# An antibody Fv against a Tulasnella DRBM domain-containing protein

A glutamate sits at the heart of this site, on a strand flanked by a polar loop and a hydrophobic patch. The target is a DRBM domain-containing protein from Tulasnella sp. JGI-2019a, possibly a single domain of it.

Target sequence: MGKGKNGKAYGIIHDECRKRGHTLTKSVVQEGMQHTPTWIIALIVDQEHMYVGSARTKKGAIKEAAIKVAEAFGMVDVNLD

Starting Fv: VH: QVQLVQSGAEMKKPGASVKVSCKASGYTVLDYAIHWVRQAPGQGLEWMGWILFLVGLTNYAQKFQDWVTMTRDTSINTAYMELRLRSDDTAVYYCARIFMGEYFREKIDWGQGTLVTVSS VL: DIQMTQSPSFLSASVGDRVTITCRASQGINNKLAWYQQKPGKAPKLLIYAASSLQRGVPSRFGGSGSGTEFTLTISSLQPEDFATYYCQQSLNGIRTFGPGTKVEIK

Computed backbone of the complex, before any changes:
């Protein structure tokens, strides 16, 4: 399981969704810019279940959202860093 | 303590549109879906669609695809359902907040319902 | 959209009876099936999610079973507060469909 452009945590969740038969999509809610430096990312499971991450980097926002998906899956001993 | 408060009852004619509001109060996290469900007098429940509140993505039942528009205003925590009315659209219209908790447990909060009466 | 049917459309029962309601989907929906209870003038109440999982605060006399296309709701010993209309709802692929409902009346 390699690091993709979305980071390790996303890769783990993406694989887990595929294994469990869940759909996963990503939406950029807010791009970080000089005037609004915060990225806001939504990960959407099964089209209607949203998990939101917010950070100063896109990968950081994706990671925060992916951690919330992992919690929904009950993944307690998985290193997501 | 999320409460969903809907706009008041409406009386309309066929061919008009109605826009029902659903305001979430006491809560600022916007990571849930708002569903719309209606019930005609003496009839069963009918799911109309949902909107993902933060991102604005929608999904509609096939029956309503050409008739309903679901929108939201995140600055006032309010979702909207707008419907082009026909004579058989008299019903109570409910909004519901549905979100997934730990281990995929669904949690649902319902609005109080909005009666829309369509008379010719 | 996936069609849902329920059987029976209504039933008359006494307190203490075992009640079984059946719901069928027009195609496989895995375990994406919920059961709701509705009393007149009230919003629906979720009883069962994921075909068989009991919602928090729902009495253990309610049970759900099934997978694929056929599902059942069972009330093991009917109580006075259980006289209501019951709906199944499928939720596969981001589209939801209610069944037509089953009205449970006092005999």
């Amino acid at each position: 399981m390699g690091k993709g452009k979305n980071g390790k945590a996303y890769g783990i969740i993406h694989d887990e969704c595929r294994k469990r038969g869940h759909t996963l999509t990503k939406s950029v809610v807010q791009e970080g810019m000089q005037h609004t430096p915060t990225w806001i990312i939504a990960l959407i499971v099964d089209q209607e279940h949203m998990y939101v991450g917010s950070a100063r980097t896109k990968k950081g926002a994706i990671k925060e959202a992916a951690i919330k998906v992992a919690e929904a899956f009950g993944m307690v001993d998985v290193n997501l860093d | 303590q999320v409460q969903l408060v809907q706009s008041g009852a409406e009386m309309k004619k066929p061919g008009a549109s109605v826009k029902v509001s659903c305001k979430a109060s006491g809560y600022t996290v916007l990571d849930y879906a708002i569903h719309w469900v209606r019930q005609a007098p003496g009839q069963g429940l009918e799911w109309m669609g949902w909107i993902l509140f933060l991102v604005g993505l929608t999904n509609y039942a096939q029956k309503f695809q050409d008739w309903v528009t679901m929108t939201r205003d995140t600055s006032i925590n309010t979702a909207y359902m707008e419907l082009r009315l026909r004579s058989d659209d008299t019903a109570v219209y409910y909004c519901a907040r549905i979100f997934m908790g730990e281990y995929f447990r669904e949690k649902i909060d319902w609005g109080q319902g909005t009666l829309v009466t369509v008379s010719s | 959209d996936i069609q849902m049917t329920q059987s029976p459309s209504f039933l008359s029962a006494s307190v203490g009876d075992r009640v079984t309601i059946t719901c069928r989907a027009s195609q496989g929906i895995n375990n994406k099936l919920a059961w709701y209870q509705q009393k007149p003038g009230k919003a629906p109440k979720l009883l069962i999610y994921a075909a068989s999982s009991l919602q928090r605060g729902v009495p253990s006399r309610f049970g759900g079973s099934g997978s694929g296309t056929e599902f059942t709701l069972t009330i093991s010993s009917l109580q006075p507060e259980d006289f209501a209309t019951y709906y199944c709802q499928q939720s596969l692929n981001g589209i939801r469909t209610f069944g037509p409902g089953t009205k449970v009346e006092i005999k």

Every structure and every effect on binding here is computed, not measured. Numbering runs sequentially along each chain rather than by an antibody scheme. Binder residues are labelled heavy or light, and unlabelled residues are the target's.

That glutamate, E48, starts out forming a salt bridge with light R96 and a hydrogen bond with heavy W50. In CDR-H2, heavy L52, heavy L54 and heavy V55 gather around M50, while CDR-H3 reaches the helix end at A72 and F73. Each candidate is made from and compared with the reference, the best design so far.

## 1. Heavy L30S, light R96T

Introducing heavy L30S and light R96T sharply decreases predicted affinity. Heavy L30 only grazes M50, whereas light R96 pairs with E48, and threonine has neither its reach nor its charge. The lost salt bridge is the likelier cause, though the candidate cannot be placed reliably.

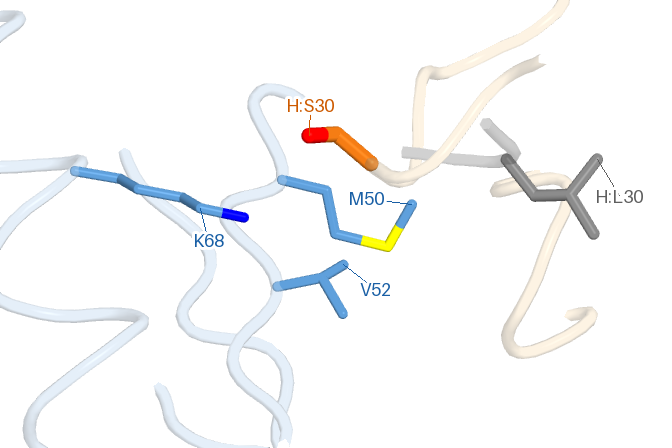
Heavy L30S overlaid on the reference pose, with the old side chain gray, the new one orange, and target M50, V52 and K68 blue. The close-ups each come from a single predicted structure, whose polar contacts are dashed; the text follows the consensus of the predictions, so the two can differ.

## 2. Heavy D31F, heavy F104I

For the heavy D31F and heavy F104I variant, predicted affinity declines steeply. In the reference, heavy D31 rests against V52 and heavy F104 against F73. No convincing complex emerges, so either added bulk in CDR-H1 or the missing CDR-H3 ring could be responsible.

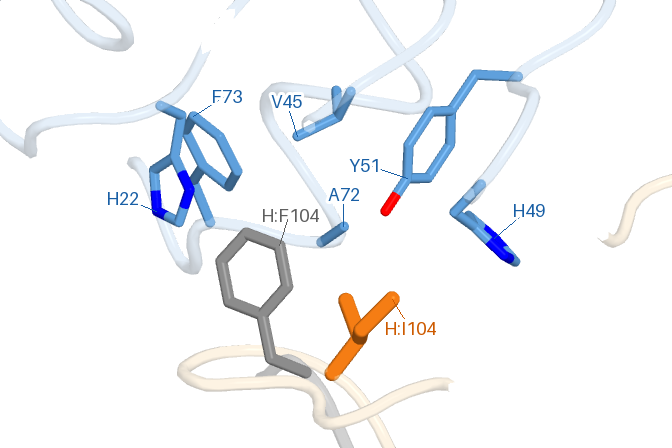
Heavy F104I with target H22, V45, A72 and F73.

## 3. Heavy L54I, light G94S

Relative to the reference, heavy L54I with light G94S is predicted to bind far worse. Heavy L54 nestles among V29, M50 and V52, and light G94 skims D46 through E48. Isoleucine's earlier branch may fit poorly, or CDR-L3 may need glycine's flexibility, but there is no dependable pose to inspect.

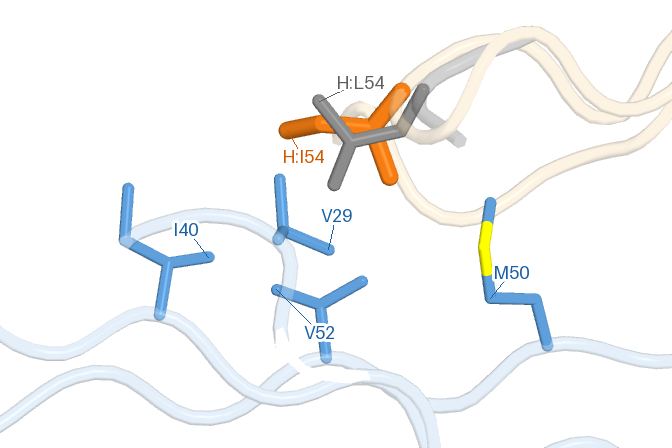
Heavy L54I with target V29, I40, M50 and V52.

## 4. Heavy Y32L, L52F, L54F and Y103F

Introduce heavy Y32L, L52F, L54F and Y103F and you get essentially no shift in modelled binding, so the reference stays. Heavy F52 keeps the leucine's contacts with I44, E48 and M50, while heavy F54 retains only V52. Heavy L32 leaves M50, and the backbone hydrogen bond of heavy 103 moves from A72 to F73.

Elsewhere, heavy V55 picks up V29, heavy M100 meets V45 and heavy E102 bonds to A72 through the backbone. These gains may offset the losses, which include contacts to Q47.

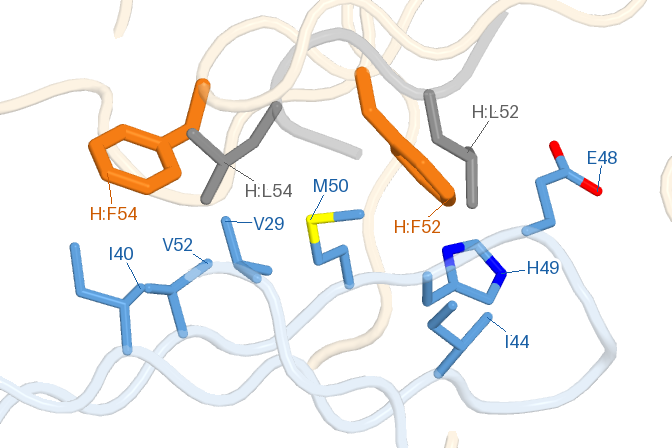
Heavy L52F and heavy L54F with target V29, I44, E48, M50 and V52.

## 5. Heavy N59T, heavy F104K

Introducing heavy N59T and heavy F104K greatly lowers computed affinity. Heavy N59 is marginal to Q47, so suspicion falls on replacing the ring against F73 with a charged chain. The candidate's placement is too uncertain to confirm this.

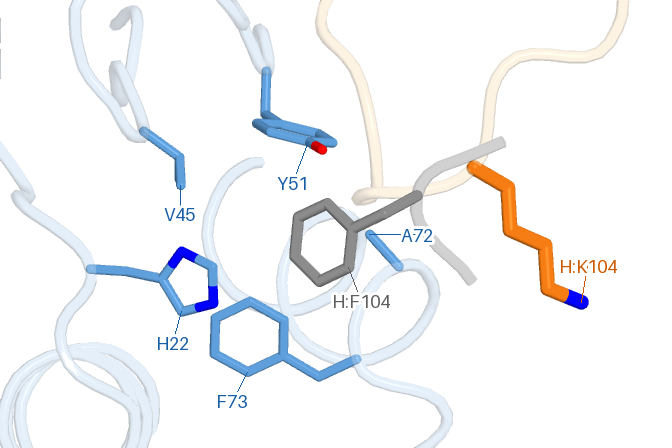
Heavy F104K overlaid on the reference pose, near target H22, V45 and F73.

## 6. Heavy Y32W, heavy E106D

With heavy Y32W and heavy E106D, expected affinity falls a long way. Heavy Y32 brushes M50, and heavy E106 sits near the like-charged E48. Aspartate keeps that charge and tryptophan adds bulk, but no reliable pose results, and the old contacts do not explain so large a drop.

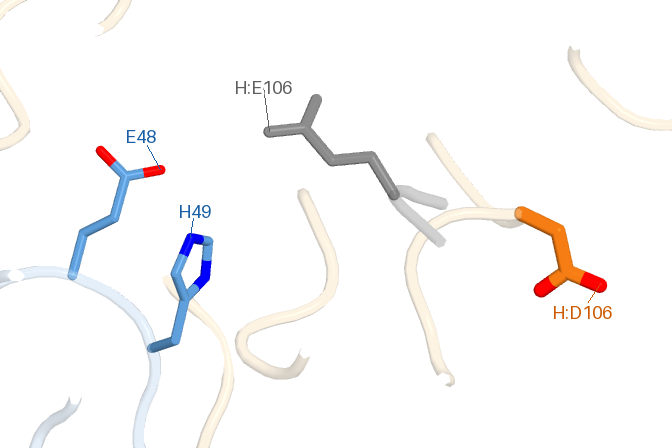
Heavy E106D overlaid on the reference pose, near target E48 and H49.

## 7. Heavy V55L, light K32R

Compared with the reference, heavy V55L with light K32R is predicted to bind better, and both mutations carry forward. Heavy L55 still lies on M50, now with a larger hydrophobic side chain. Light 32 exchanges its salt bridge to D46 for hydrogen bonds to H22 and the G21 backbone. Arginine's broad donor group plausibly suits that loop, although either mutation could supply the gain.

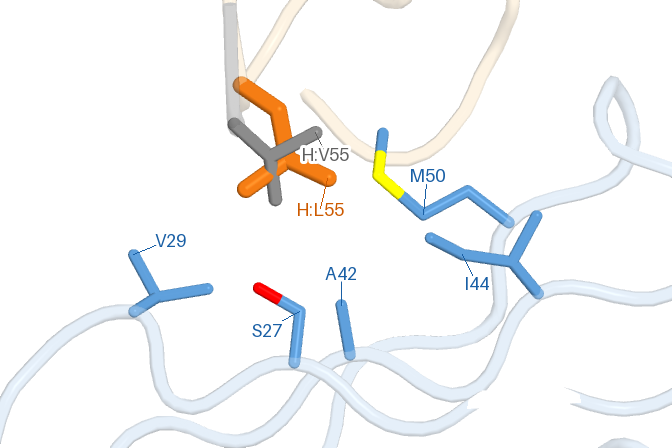
Heavy V55L with target S27, V29, I44 and M50.

## 8. Heavy A33F, L54I, I98V and F104L

Combine heavy A33F, L54I, I98V and F104L and you get a large decline in predicted binding, with no trustworthy pose. Heavy A33 and heavy I98 only just reach E48 and H49, respectively. More seems at stake at heavy L54, on the M50 patch, and heavy F104, which now leans on R20 and F73, but the effects cannot be separated.

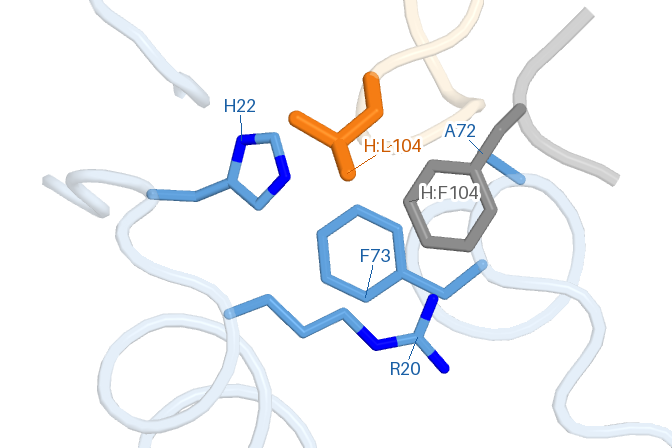
Heavy F104L overlaid on the reference pose, near target R20, H22, A72 and F73.

## 9. Heavy F99L, light R96P

Introducing heavy F99L and light R96P severely reduces modelled affinity and leaves the complex undefined. Heavy F99 hardly meets H49. Proline removes the positive partner of E48 and constrains the CDR-L3 backbone, making it the stronger suspect.

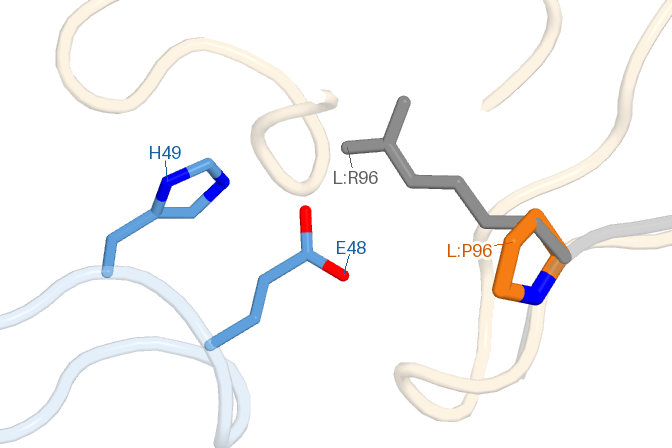
Light R96P overlaid on the reference pose, near target E48 and H49.

## 10. Heavy F53V, M100K and E102K, light N30R

For the variant with heavy F53V, M100K and E102K plus light N30R, predicted affinity improves, and it becomes the reference. Heavy M100 lies against F73 beforehand; the lysine lies against H49, and heavy F104 gains V45. Light R30 newly brushes G21, while heavy 53 stays peripheral to M50, and heavy 102 to E71 and A72. Added positive charge may suit a site bearing D46, E48 and E71, although no new salt bridge appears.

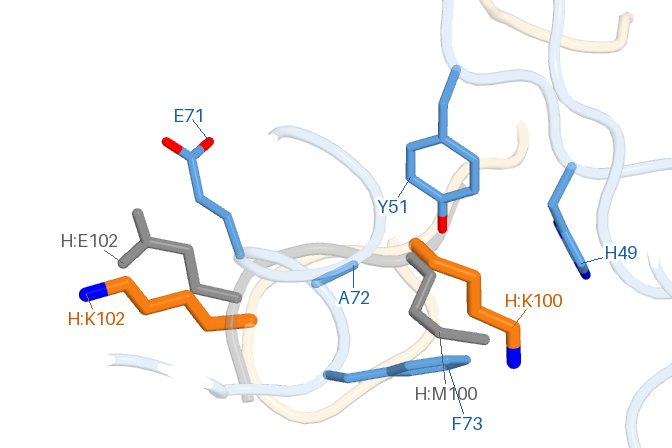
Heavy M100K and heavy E102K with target H49, E71, A72 and F73.

## 11. Heavy F104I, light R32K

Against this reference, heavy F104I with light R32K is expected to bind worse. Isoleucine keeps F73 and the backbone bond to A72 but loses the ring's reach to H22 and V45. Light K32 returns from G21 to D46. Neither that salt bridge nor a new backbone bond from heavy Y103 to E71 appears to compensate.

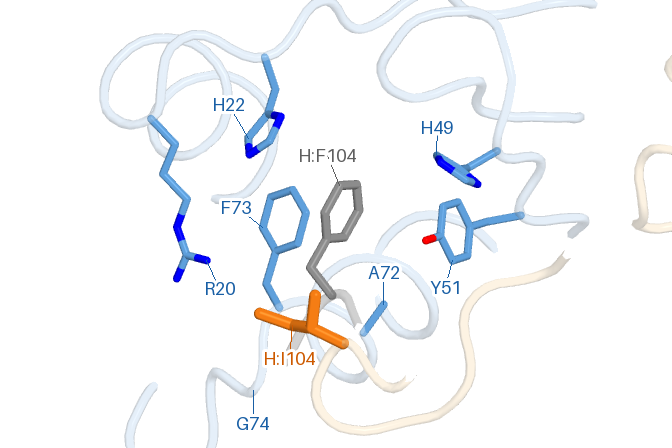
Heavy F104I with target R20, H22, A72 and F73.

## 12. Heavy L55T, heavy K102Y

Introduce heavy L55T and heavy K102Y and the result is a steep fall in computed binding, without a credible pose. Threonine is smaller and more polar than the leucine covering M50, and tyrosine removes a positive charge near E71. Either could matter.

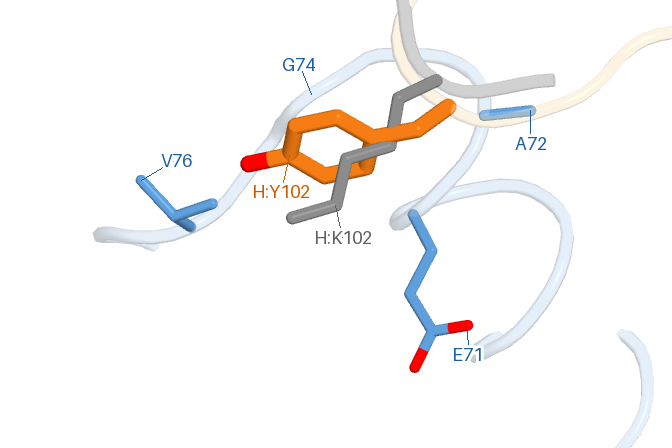
Heavy K102Y with target E71, A72, G74 and V76.

## 13. Heavy G101D, light R96Y

Introducing heavy G101D and light R96Y strongly decreases predicted affinity, and the model settles on no pose. Tyrosine cannot replace the salt bridge to E48. Aspartate, at a position just touching A72, may also be unwelcome on this acidic surface.

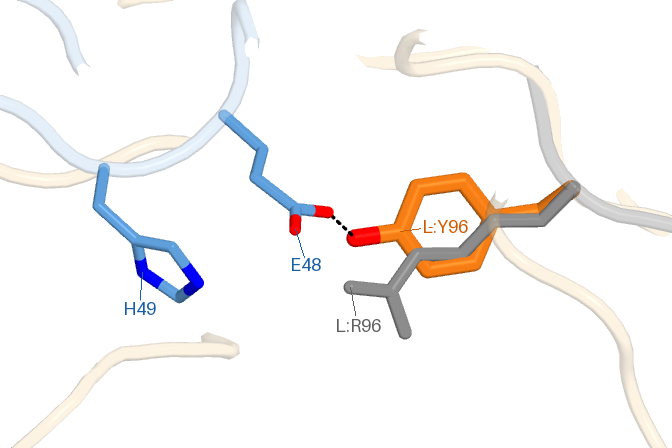
Light R96Y with target E48 and H49.

## 14. Heavy A33V, heavy L54Y

For heavy A33V with heavy L54Y, modelled affinity declines sharply. Heavy 33 remains at the fringe of E48, but heavy Y54 abandons V29, M50 and V52 and merely grazes I40. Heavy L52 also loses E48, and light N93 its bond to Q47. New contacts, including heavy L55 on V29, are evidently insufficient. The phenol may be too long or too polar for this patch.

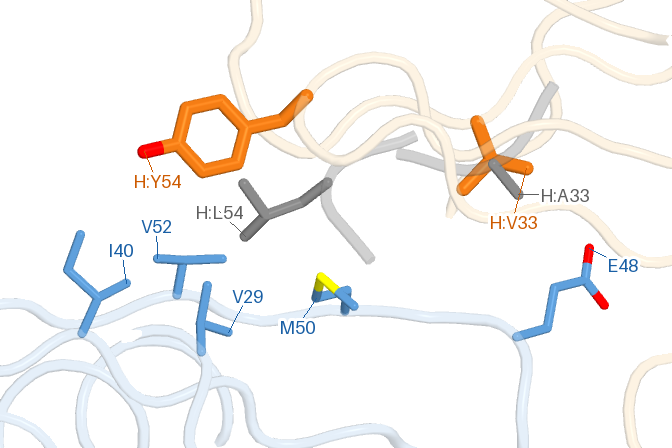
Heavy L54Y and heavy A33V with target V29, I40, E48, M50 and V52.

## 15. Heavy K100T, Y103H and F104Y, light R96N

Relative to the reference, heavy K100T, Y103H and F104Y with light R96N is predicted to bind much worse. The CDR-H3 mutations alter side chains touching H49, G74 and the H22, V45 and F73 cluster, while asparagine removes the charge facing E48. With no reliable structure, the blame cannot be divided.

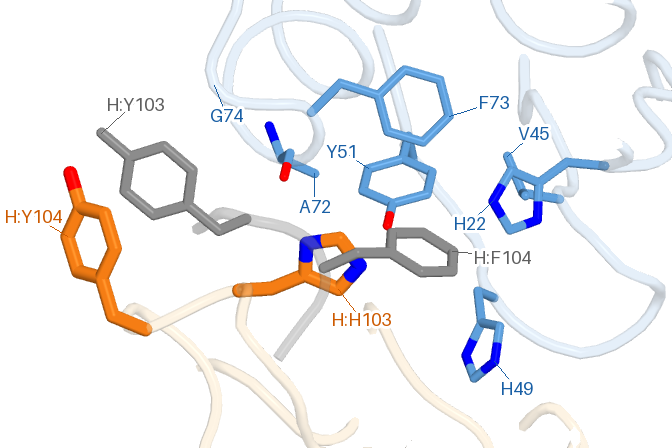
Heavy Y103H and heavy F104Y overlaid on the reference pose, near target H22, V45, F73 and G74.

## 16. Heavy D31N, light Q55E

Introduce heavy D31N and light Q55E and you get an improvement in predicted binding, and a new reference. Heavy N31 rests on V52 as the aspartate does, and light 55 has no consistent target contact either way. Elsewhere, heavy L55 gains S27 and light R30 hydrogen bonds to the G21 backbone. The mutated residues' own contacts do not explain the gain, which may be indirect.

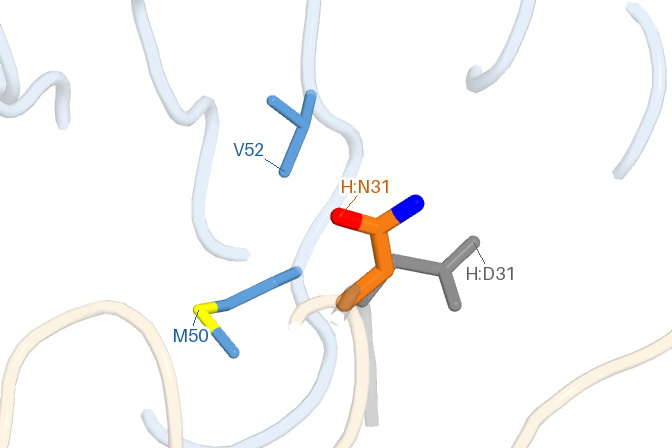
Heavy D31N with target M50 and V52.

## 17. Heavy F104L, light G94R

Introducing heavy F104L and light G94R greatly decreases expected affinity. Leucine holds A72 and F73 but lets go of H22 and V45. Light R94 presses on Q47, which the glycine only skims, and neighbouring light N93 loses its backbone bond there. Both losses may contribute, despite new packing of heavy H35 against E48.

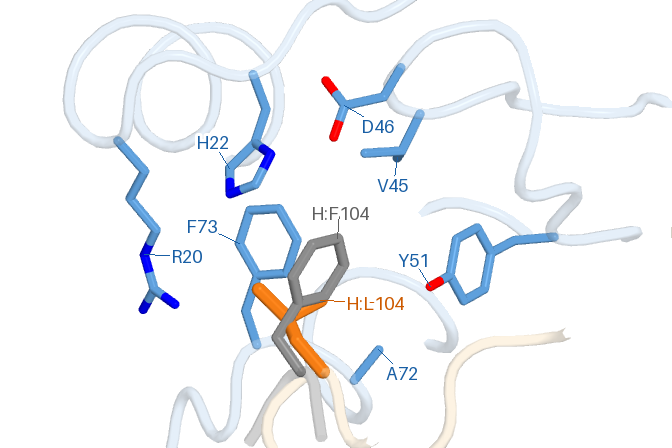
Heavy F104L with target H22, V45, A72 and F73.

## 18. Heavy L30I, N31D, F99L and F104K

For the heavy L30I, N31D, F99L and F104K variant, computed affinity drops heavily. Heavy 30 and heavy 31 keep their contacts, and heavy L99 drifts from H49. Heavy K104 retains A72 and F73 and hydrogen bonds to H22, but loses V45 and brings its charge near R20. That repulsion may compound other losses: heavy L52 from M50, heavy L55 from S27 and light R30 from G21.

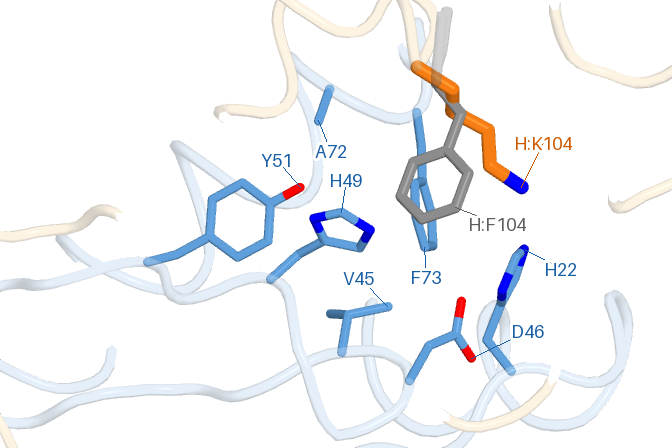
Heavy F104K with target H22, V45, A72 and F73.

## The resulting design

Candidate 16 is the best overall and is predicted to bind far better than the start, with a confidently modelled interface. It carries heavy D31N, F53V, V55L, M100K and E102K, and light N30R, K32R and Q55E.

Final Fv: VH: QVQLVQSGAEMKKPGASVKVSCKASGYTVLNYAIHWVRQAPGQGLEWMGWILVLLGLTNYAQKFQDWVTMTRDTSINTAYMELRLRSDDTAVYYCARIFKGKYFREKIDWGQGTLVTVSS VL: DIQMTQSPSFLSASVGDRVTITCRASQGIRNRLAWYQQKPGKAPKLLIYAASSLERGVPSRFGGSGSGTEFTLTISSLQPEDFATYYCQQSLNGIRTFGPGTKVEIK

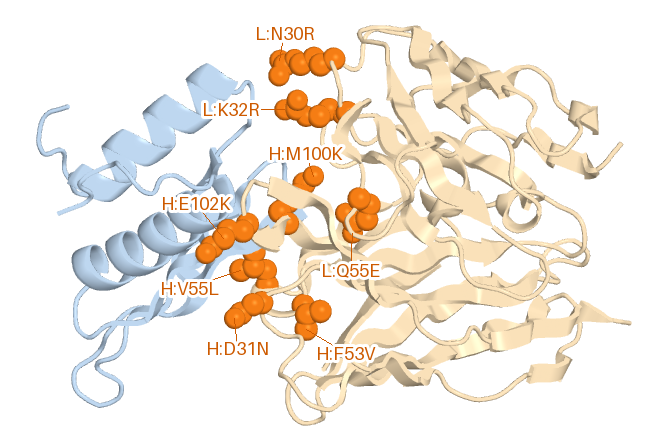
The whole final complex, with the target pale blue, the binder pale orange and side chains that differ from the start as orange spheres.

## What this target wants

At E48, the predictions favor a salt bridge from light R96, supported by hydrogen bonds from heavy H35 and heavy W50, with light N93 holding Q47 alongside. They also favor phenylalanine at heavy 104, spanning H22, V45 and F73, while the CDR-H3 backbone bonds to A72. Every candidate replacing light R96 or heavy F104 fares worse, although each carries other mutations too.

The M50 patch prefers hydrophobic side chains, with leucines at heavy 52, 54 and 55 in the best design. Phenylalanines at the first two are tolerated in one combination. Around G21 and H22, arginines at light 30 and 32 provide hydrogen bond donors, and lysines at heavy 100 and 102 accompany a predicted gain, though none is tested alone.

The predictions argue against leaving E48 without a positive partner, or putting aliphatic or charged side chains at heavy 104. More tentatively, they disfavor isoleucine or tyrosine at heavy 54, threonine at heavy 55, and replacing the glycines at light 94 and heavy 101.